Antibody side chains at a charged surface of ribonuclease HII

A protein surface crowded with charged and polar groups is well solvated, so a binder must compensate for the water it displaces. This site on ribonuclease HII (UniProt B0R6T4) mixes basic and acidic side chains with a few hydrophobic ones across loops and helices.

Target sequence: MARFGVDEAGKGPVLGSMFAAAVAGDPAAVPDGVADSKRLSADRRAELDDRVRASMRVGVAEVPVDRIDDPETDMNTLTVAAQADALGRVVADGMAGYVDAGDVNEQRFGRRVANRVAADVAVTAEHGADDEYDLVAAASIVAKVARDAHVDALAAAFDADIGSGYPSDSTTREFLAAYVREHGELPECARASWQTSRDALGAAEQSALDEF

Starting antibody Fv: VH: EVQLVESGGGLVKPGGSLRLSCAASGWSFSDANMSWVRQAPGKGLEWVGRIKSKYDWETTDYAAPVQGRFTISRDDSKNTLYLQMNSLKTEDTAVYYCTTEWREDSGYYFEYWGQGTLVTVSS VL: DVQMTQSPSSLSASVGDRVTITCRASQGISSALAWYQQRPGKAPNLLIMDASSLESGVPSRFSGSGSGTDFTLTISTLQPEDFATYYCQQANSFPLTFGQGTKVEIK

The two are predicted to dock like this:
Amino acid sequence: MARFGVDEAGKGPVLGSMFAAAVAGDPAAVPDGVADSKRLSADRRAELDDRVRASMRVGVAEVPVDRIDDPETDMNTLTVAAQADALGRVVADGMAGYVDAGDVNEQRFGRRVANRVAADVAVTAEHGADDEYDLVAAASIVAKVARDAHVDALAAAFDADIGSGYPSDSTTREFLAAYVREHGELPECARASWQTSRDALGAAEQSALDEF
Amino acid sequence: EVQLVESGGGLVKPGGSLRLSCAASGWSFSDANMSWVRQAPGKGLEWVGRIKSKYDWETTDYAAPVQGRFTISRDDSKNTLYLQMNSLKTEDTAVYYCTTEWREDSGYYFEYWGQGTLVTVSS
Amino acid sequence: DVQMTQSPSSLSASVGDRVTITCRASQGISSALAWYQQRPGKAPNLLIMDASSLESGVPSRFSGSGSGTDFTLTISTLQPEDFATYYCQQANSFPLTFGQGTKVEIK
Repeated sequence: MARFGVDEAGKGPVLGSMFAAAVAGDPAAVPDGVADSKRLSADRRAELDDRVRASMRVGVAEVPVDRIDDPETDMNTLTVAAQADALGRVVADGMAGYVDAGDVNEQRFGRRVANRVAADVAVTAEHGADDEYDLVAAASIVAKVARDAHVDALAAAFDADIGSGYPSDSTTREFLAAYVREHGELPECARASWQTSRDALGAAEQSALDEF
Repeated sequence: EVQLVESGGGLVKPGGSLRLSCAASGWSFSDANMSWVRQAPGKGLEWVGRIKSKYDWETTDYAAPVQGRFTISRDDSKNTLYLQMNSLKTEDTAVYYCTTEWREDSGYYFEYWGQGTLVTVSS
Repeated sequence: DVQMTQSPSSLSASVGDRVTITCRASQGISSALAWYQQRPGKAPNLLIMDASSLESGVPSRFSGSGSGTDFTLTISTLQPEDFATYYCQQANSFPLTFGQGTKVEIK
């Protein structure tokens, strides 16, 4: 019986897009090893991603920086929309499955996802669903691999080491600071609304004042 | 299951300060926008202020009567919401509730509520 | 600021009665309105959002209607557990504001 799992990656970074992924198919066809996904190297995640895509239906949705920075919405609403978009690419009427809950109320999160999918689907949202359900764990891998590829493409585009894109990554903070010092503005890949971005602009502004 | 527990209420003189805490459990606290709502004894509900999640800049908004006197903050590593109340007045006497604030496409609503903690401002 | 006016301020009713509570906004708020129930000594509970959408677990005897400035909460067949104070809240813009409340008491 075909089922689905949905998750997202990249909710917290200061650089780049958030991604949601949906994986659909027979749960028995889920590759071995997806349950360990949180401890895997990038290479092992990519290998598992290849195997998931070979045996399962996969949908991916991207939420770019300009949507993340839009003050007319919020991250939890964007997470619902992204999960629904990814899910809508792979489901048909009558399918049921699990999504990783991206908000406080699991049941409401699940209803909001289901309501945005054109197909008539039964969505069960749970916190930590990627720890409990192999299809959600598979979706987590796909979303992370999509995020990893996005970060690699950004690094290539800027011809720079940008780190992971997370505020806690010193390489990411160093890239952001250096870019703002050199160009006087944030790189397009930076989430301008994040405190890390505001700090980089503030520090560059102070350095410019000191030179005058 | 979602739980919110307020603490730190008590008796304070006018002009004094008090800090309330709200301990959260049952979900990833960093996902939540949070509000404080108060209720004077025998009276209705009054929104006090809110703080957005870290994903939405932790932006704060305050009701006019408390603007400049109250400060809302959060510590996501401790799953705790705070309300710092300075320059307290007798009209600040109320039960203070912490609540989750969430956005539906049409508006902002309060879904989970703590039990409340009483603040009494009196000479 | 959007001011919310509830009426009546209190009412007495018997189990089985149909109860209607109204809420008026000082300016249009579309459907961005919530209803809360507060039992004595307890925190409020969300009953209805978006003017008419029942929260999960709320009995079907509760219903909400209205848009713009005029809104109604209806309890079709009052039950013993429904004796409480009810608040409307405009959800459209900050500052978020509540009505003064309606106390539903046993007759």

HC and LC mark the antibody's heavy and light chains, and numbering is sequential along each chain. All structures are predicted, and effects on binding are inferred from computed assessments of their interfaces, without measurement.

1. HC Glu111Lys is strongly disfavored by the calculation relative to the starting design. The glutamate, in CDR-H3, hydrogen-bonds to target Asn105 and forms a salt bridge with target Arg108. The lysine cannot be placed reliably, but repulsion from Arg108 is a reasonable inference.

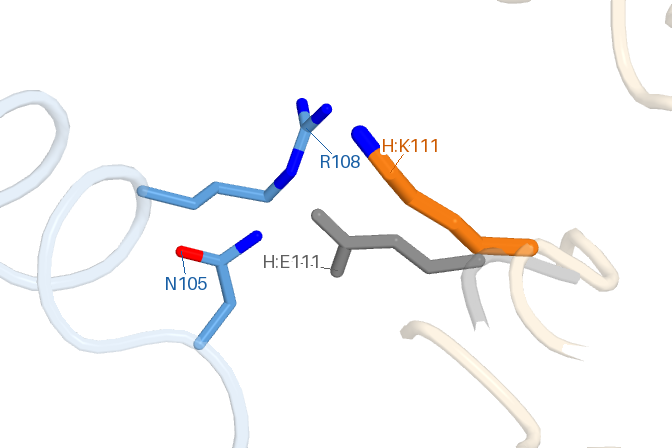
HC Glu111Lys near target Asn105 and Arg108, with the old side chain gray, the new one orange and target residues blue. Each close-up shows one of several predicted models, with close polar atoms joined by dashes; a bond that most other predictions lack is treated as absent in the text.

2. HC Asp31Glu leaves the score about level. Either acid at this CDR-H1 position pairs with target Lys11 and hydrogen-bonds through its backbone to target Asn76. Glutamate also reaches target Gly102, while LC Glu55 loses its salt bridge with target Arg108. Aspartate stays.

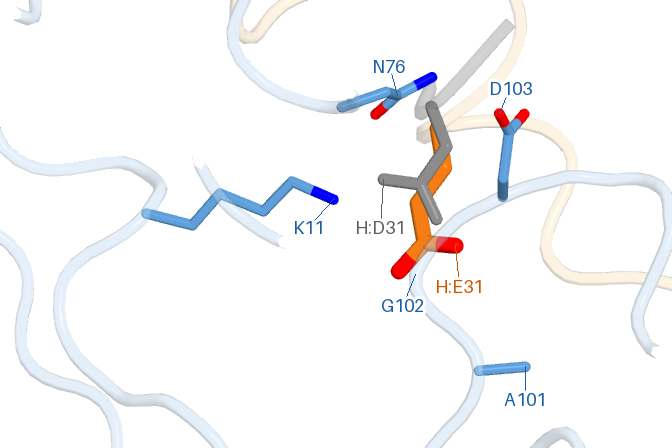
HC Asp31Glu with target Lys11, Asn76 and Gly102.

3. HC Glu111Asn is neither favored nor disfavored. The amide preserves the hydrogen bond to target Asn105 but gives up the salt bridge. New contacts elsewhere, including a hydrogen bond from HC Trp57 to target Gln195, may compensate. The starting design remains the reference.

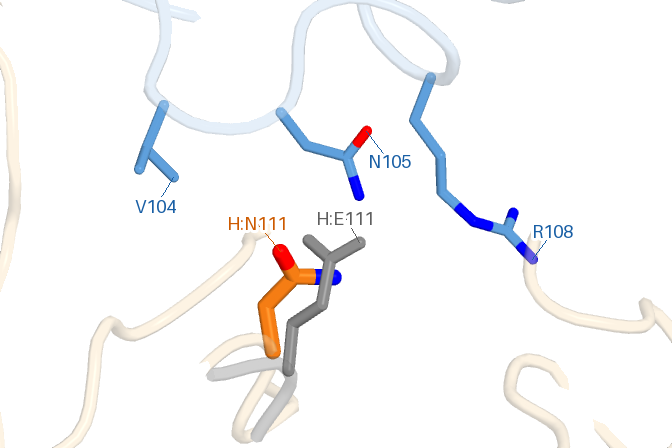
HC Glu111Asn with target Val104, Asn105 and Arg108.

4. HC Glu111Asp is far superior by the score and gives the best design so far. Aspartate keeps both the hydrogen bond to target Asn105 and the salt bridge with Arg108, using one methylene fewer. HC Glu104 now lies against target Arg112, although HC Tyr112 loses a hydrogen bond and LC Glu55 its salt bridge. The shorter acid may hold its partners with less conformational freedom, but the contacts alone do not explain so large a gain.

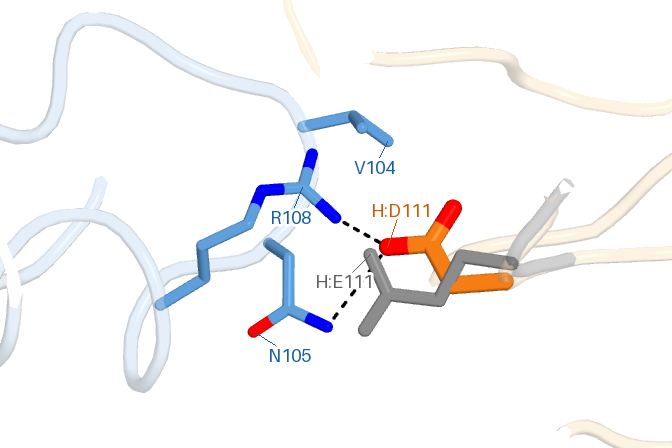
HC Glu111Asp with target Val104, Asn105 and Arg108.

5. HC Trp57Lys is inferior by the score and is discarded. In the best design so far, this CDR-H2 tryptophan rests against target Asp69, Pro71 and Ser193 and hydrogen-bonds to the serine. Lysine keeps only the packing against Ser193, and HC Arg103 and HC Asp111 each lose a hydrogen bond. The flexible cation seems to replace too little of what is removed.

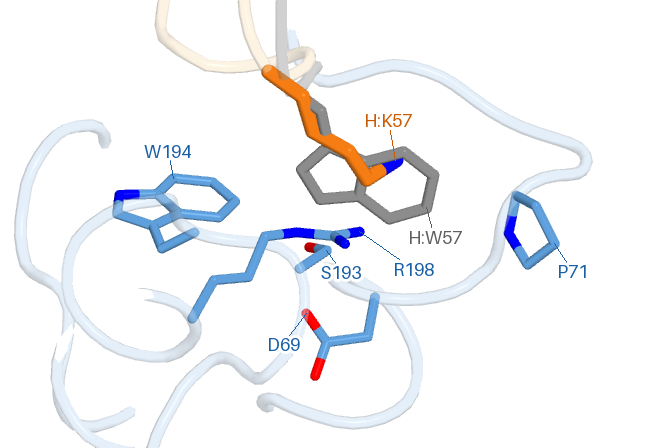
HC Trp57Lys with target Asp69, Pro71 and Ser193.

6. HC Trp57Gln is favored by the calculation and is carried forward. Glutamine trades the tryptophan's contacts for packing against target Trp194 and a hydrogen bond to the backbone of target Gln195. A large ring thus appears dispensable when a neutral polar group finds a main-chain partner.

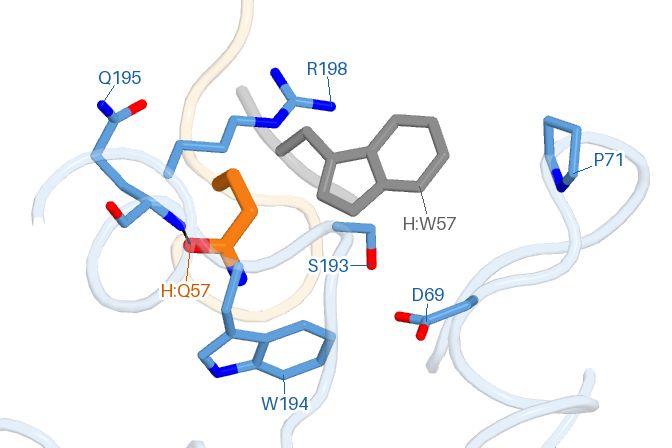
HC Trp57Gln with target Ser193, Trp194 and Gln195.

7. HC Gly26Leu/HC Arg103Glu scores about the same and is not retained. In CDR-H1, leucine meets target Val104, but the glycine's backbone hydrogen bond to target His127 disappears, and HC Val2 and HC Trp27 leave Val104. In CDR-H3, glutamate exchanges the arginine's hydrogen bond to the target Glu72 backbone for one from its own backbone to target Arg112, while approaching the like charge of target Asp74. Gains and losses plausibly cancel.

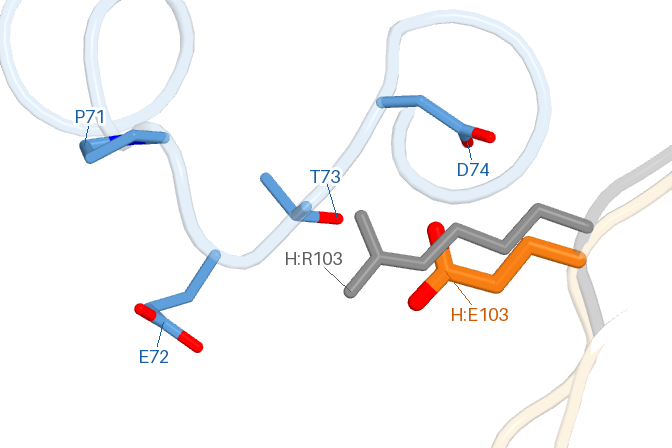
HC Arg103Glu with target Glu72, Thr73 and Asp74.

8. HC Tyr112Thr/LC Met49Glu is far inferior by the score, and both mutations are dropped. The LC framework methionine only grazes target Arg111, whereas glutamate forms salt bridges with both Arg108 and Arg111. In CDR-H3, however, threonine loses the tyrosine's packing against target Val104 and Asn105, and elsewhere HC Asp31 loses its salt bridge with target Lys11. These losses may outweigh the new ion pairs, though neither mutation can be blamed separately.

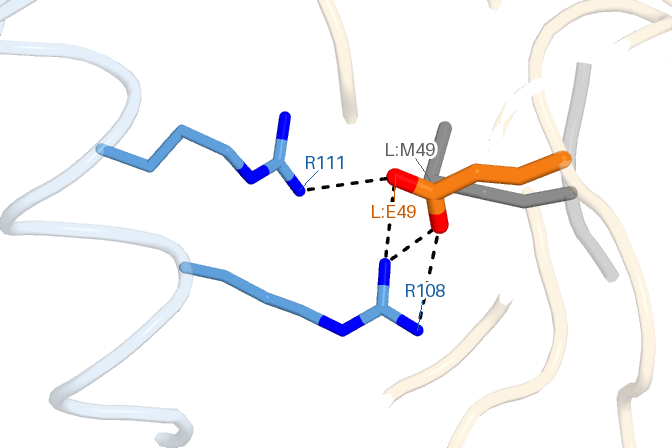
LC Met49Glu with target Arg108 and Arg111.

9. With HC Asp31Gln/LC Met49Phe, the calculation shows no clear preference, so the best design so far stands. Glutamine forfeits the salt bridge with target Lys11 but hydrogen-bonds to the backbone of target Ala101 and touches Asp103. Phenylalanine settles against target Arg111. Together, the added contacts may offset the missing charge pair.

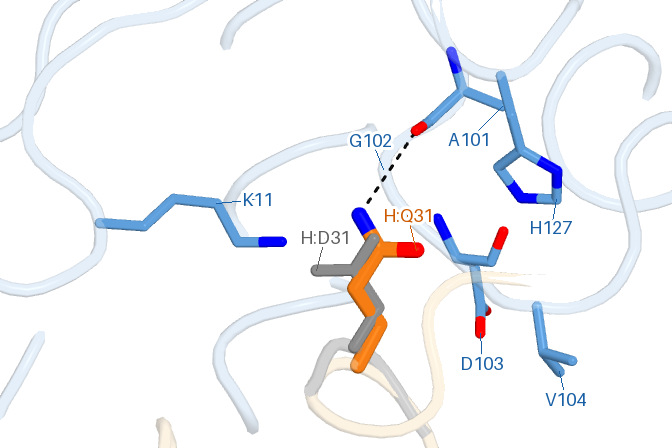
HC Asp31Gln with target Lys11, Ala101 and Asp103.

10. HC Asn33Trp/LC Met49His is superior by the score, and both mutations are kept. The CDR-H1 asparagine has no consistent partner, while tryptophan reaches target Asp74. Histidine, like methionine, merely brushes target Arg111, and HC Gln57 gains contact with target Ser193. Added packing by the indole is a plausible cause, but this step does not isolate it.

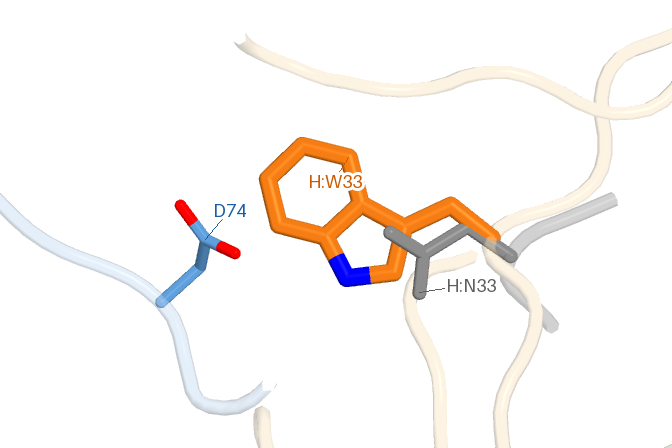
HC Asn33Trp with target Asp74.

11. HC Asp31Arg is disfavored by the calculation and is set aside. The backbone hydrogen bond to target Asn76 survives, and a bond to the target Ala101 backbone appears, but a positive charge now sits beside target Lys11. Since variants with glutamate or glutamine here hold level, repulsion is a likely explanation.

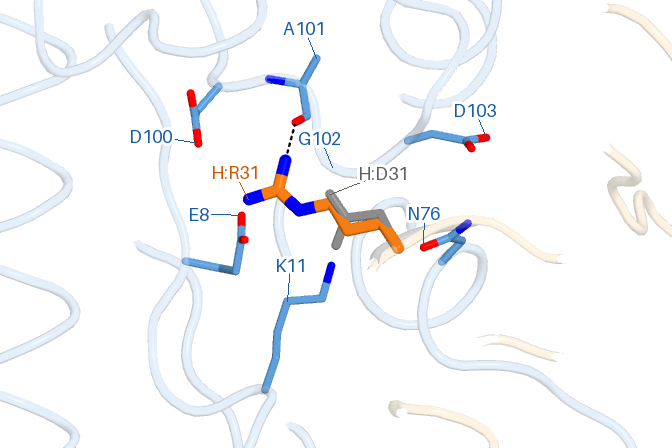
HC Asp31Arg with target Lys11, Asn76 and Ala101.

12. HC Asp56Ser/LC His49Met is strongly disfavored and is not adopted. Despite their like charges, the CDR-H2 aspartate lies against target Asp74, and it also hydrogen-bonds to the backbone of target Met75. Serine keeps only a faint contact with Asp74, while the restored methionine meets target Arg108. Losing the aspartate's contacts may be costly, although removal of the histidine could contribute.

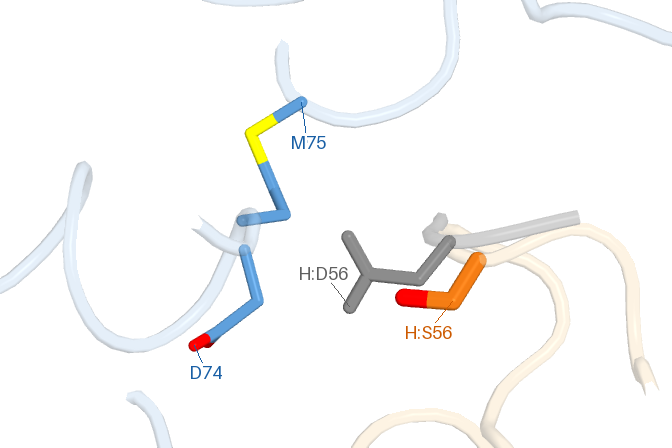
HC Asp56Ser with target Asp74 and Met75.

13. HC Gly26Ser makes little difference to the score, and glycine stays. A marginal contact with target His127 becomes one with target Val104. HC Ser28 gains hydrogen bonds in this region as HC Trp27 loses its packing against both residues, which suggests an even exchange.

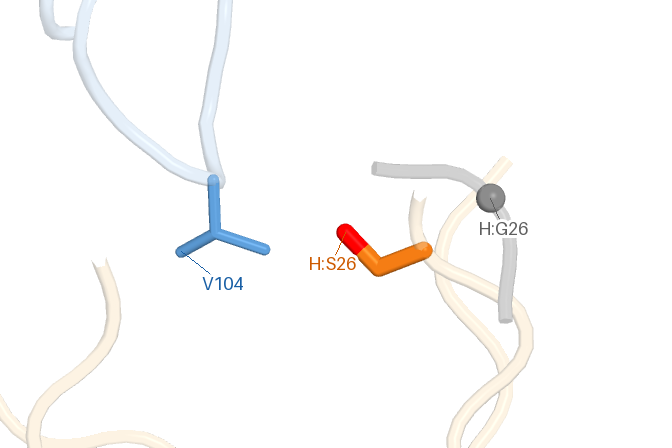
HC Gly26Ser with target Val104.

14. LC His49Tyr is roughly equivalent by the score, so histidine remains. Tyrosine packs against and hydrogen-bonds to target Arg111, which histidine scarcely reaches. The contacts do not explain why this brings no advantage.

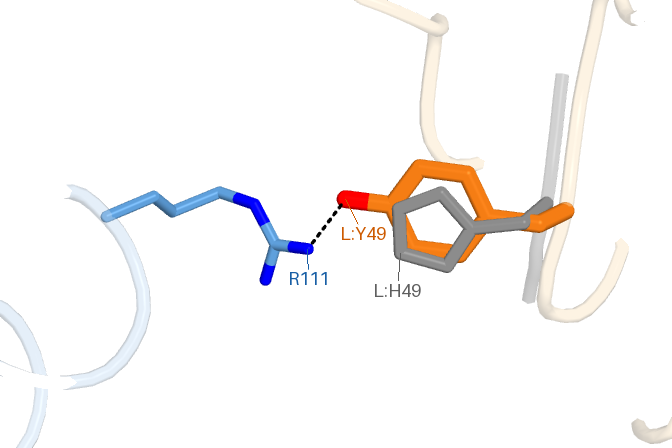
LC His49Tyr with target Arg111.

The best design overall comes from step 10 and is far superior to the start by the score. It carries HC Asn33Trp/HC Trp57Gln/HC Glu111Asp/LC Met49His, and its interface is predicted with confidence.

Final sequence: VH: EVQLVESGGGLVKPGGSLRLSCAASGWSFSDAWMSWVRQAPGKGLEWVGRIKSKYDQETTDYAAPVQGRFTISRDDSKNTLYLQMNSLKTEDTAVYYCTTEWREDSGYYFDYWGQGTLVTVSS VL: DVQMTQSPSSLSASVGDRVTITCRASQGISSALAWYQQRPGKAPNLLIHDASSLESGVPSRFSGSGSGTDFTLTISTLQPEDFATYYCQQANSFPLTFGQGTKVEIK

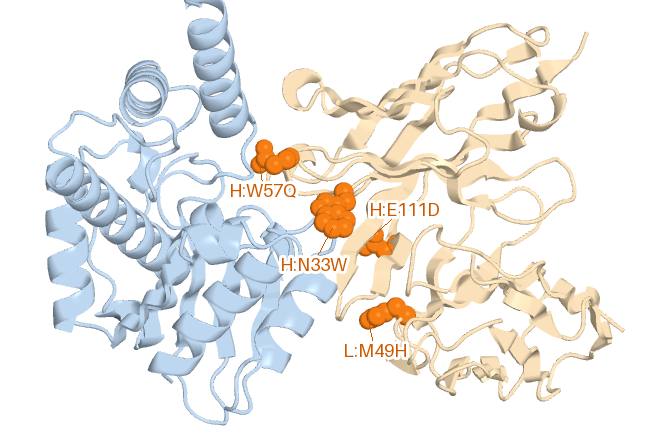
The final complex, with the target pale blue, the antibody pale orange and side chains that differ from the start as orange spheres.

The predictions favor an interface carried mainly by the heavy chain. The clearest single preferences are a short acid at HC 111, facing target Asn105 and Arg108, and a neutral amide at HC 57, beside target Trp194 and Gln195. Either acid suits HC 31, opposite target Lys11, and HC Glu104 pairs with target Arg111 and Arg112.

The favored model also surrounds target Val104 with HC Val2, Trp27, Thr100 and Tyr112, and covers target Asp74 and Met75 with HC Trp33, Tyr55 and Asp56. Support for aromatic rings at HC 33 and 112, and for aspartate at HC 56, comes only from paired mutations. Extra contacts at LC 49 bring no evident gain. The calculations argue against lysine at HC 57 or 111, against arginine at HC 31, and against trading established packing or backbone hydrogen bonds for a better apparent match of charges.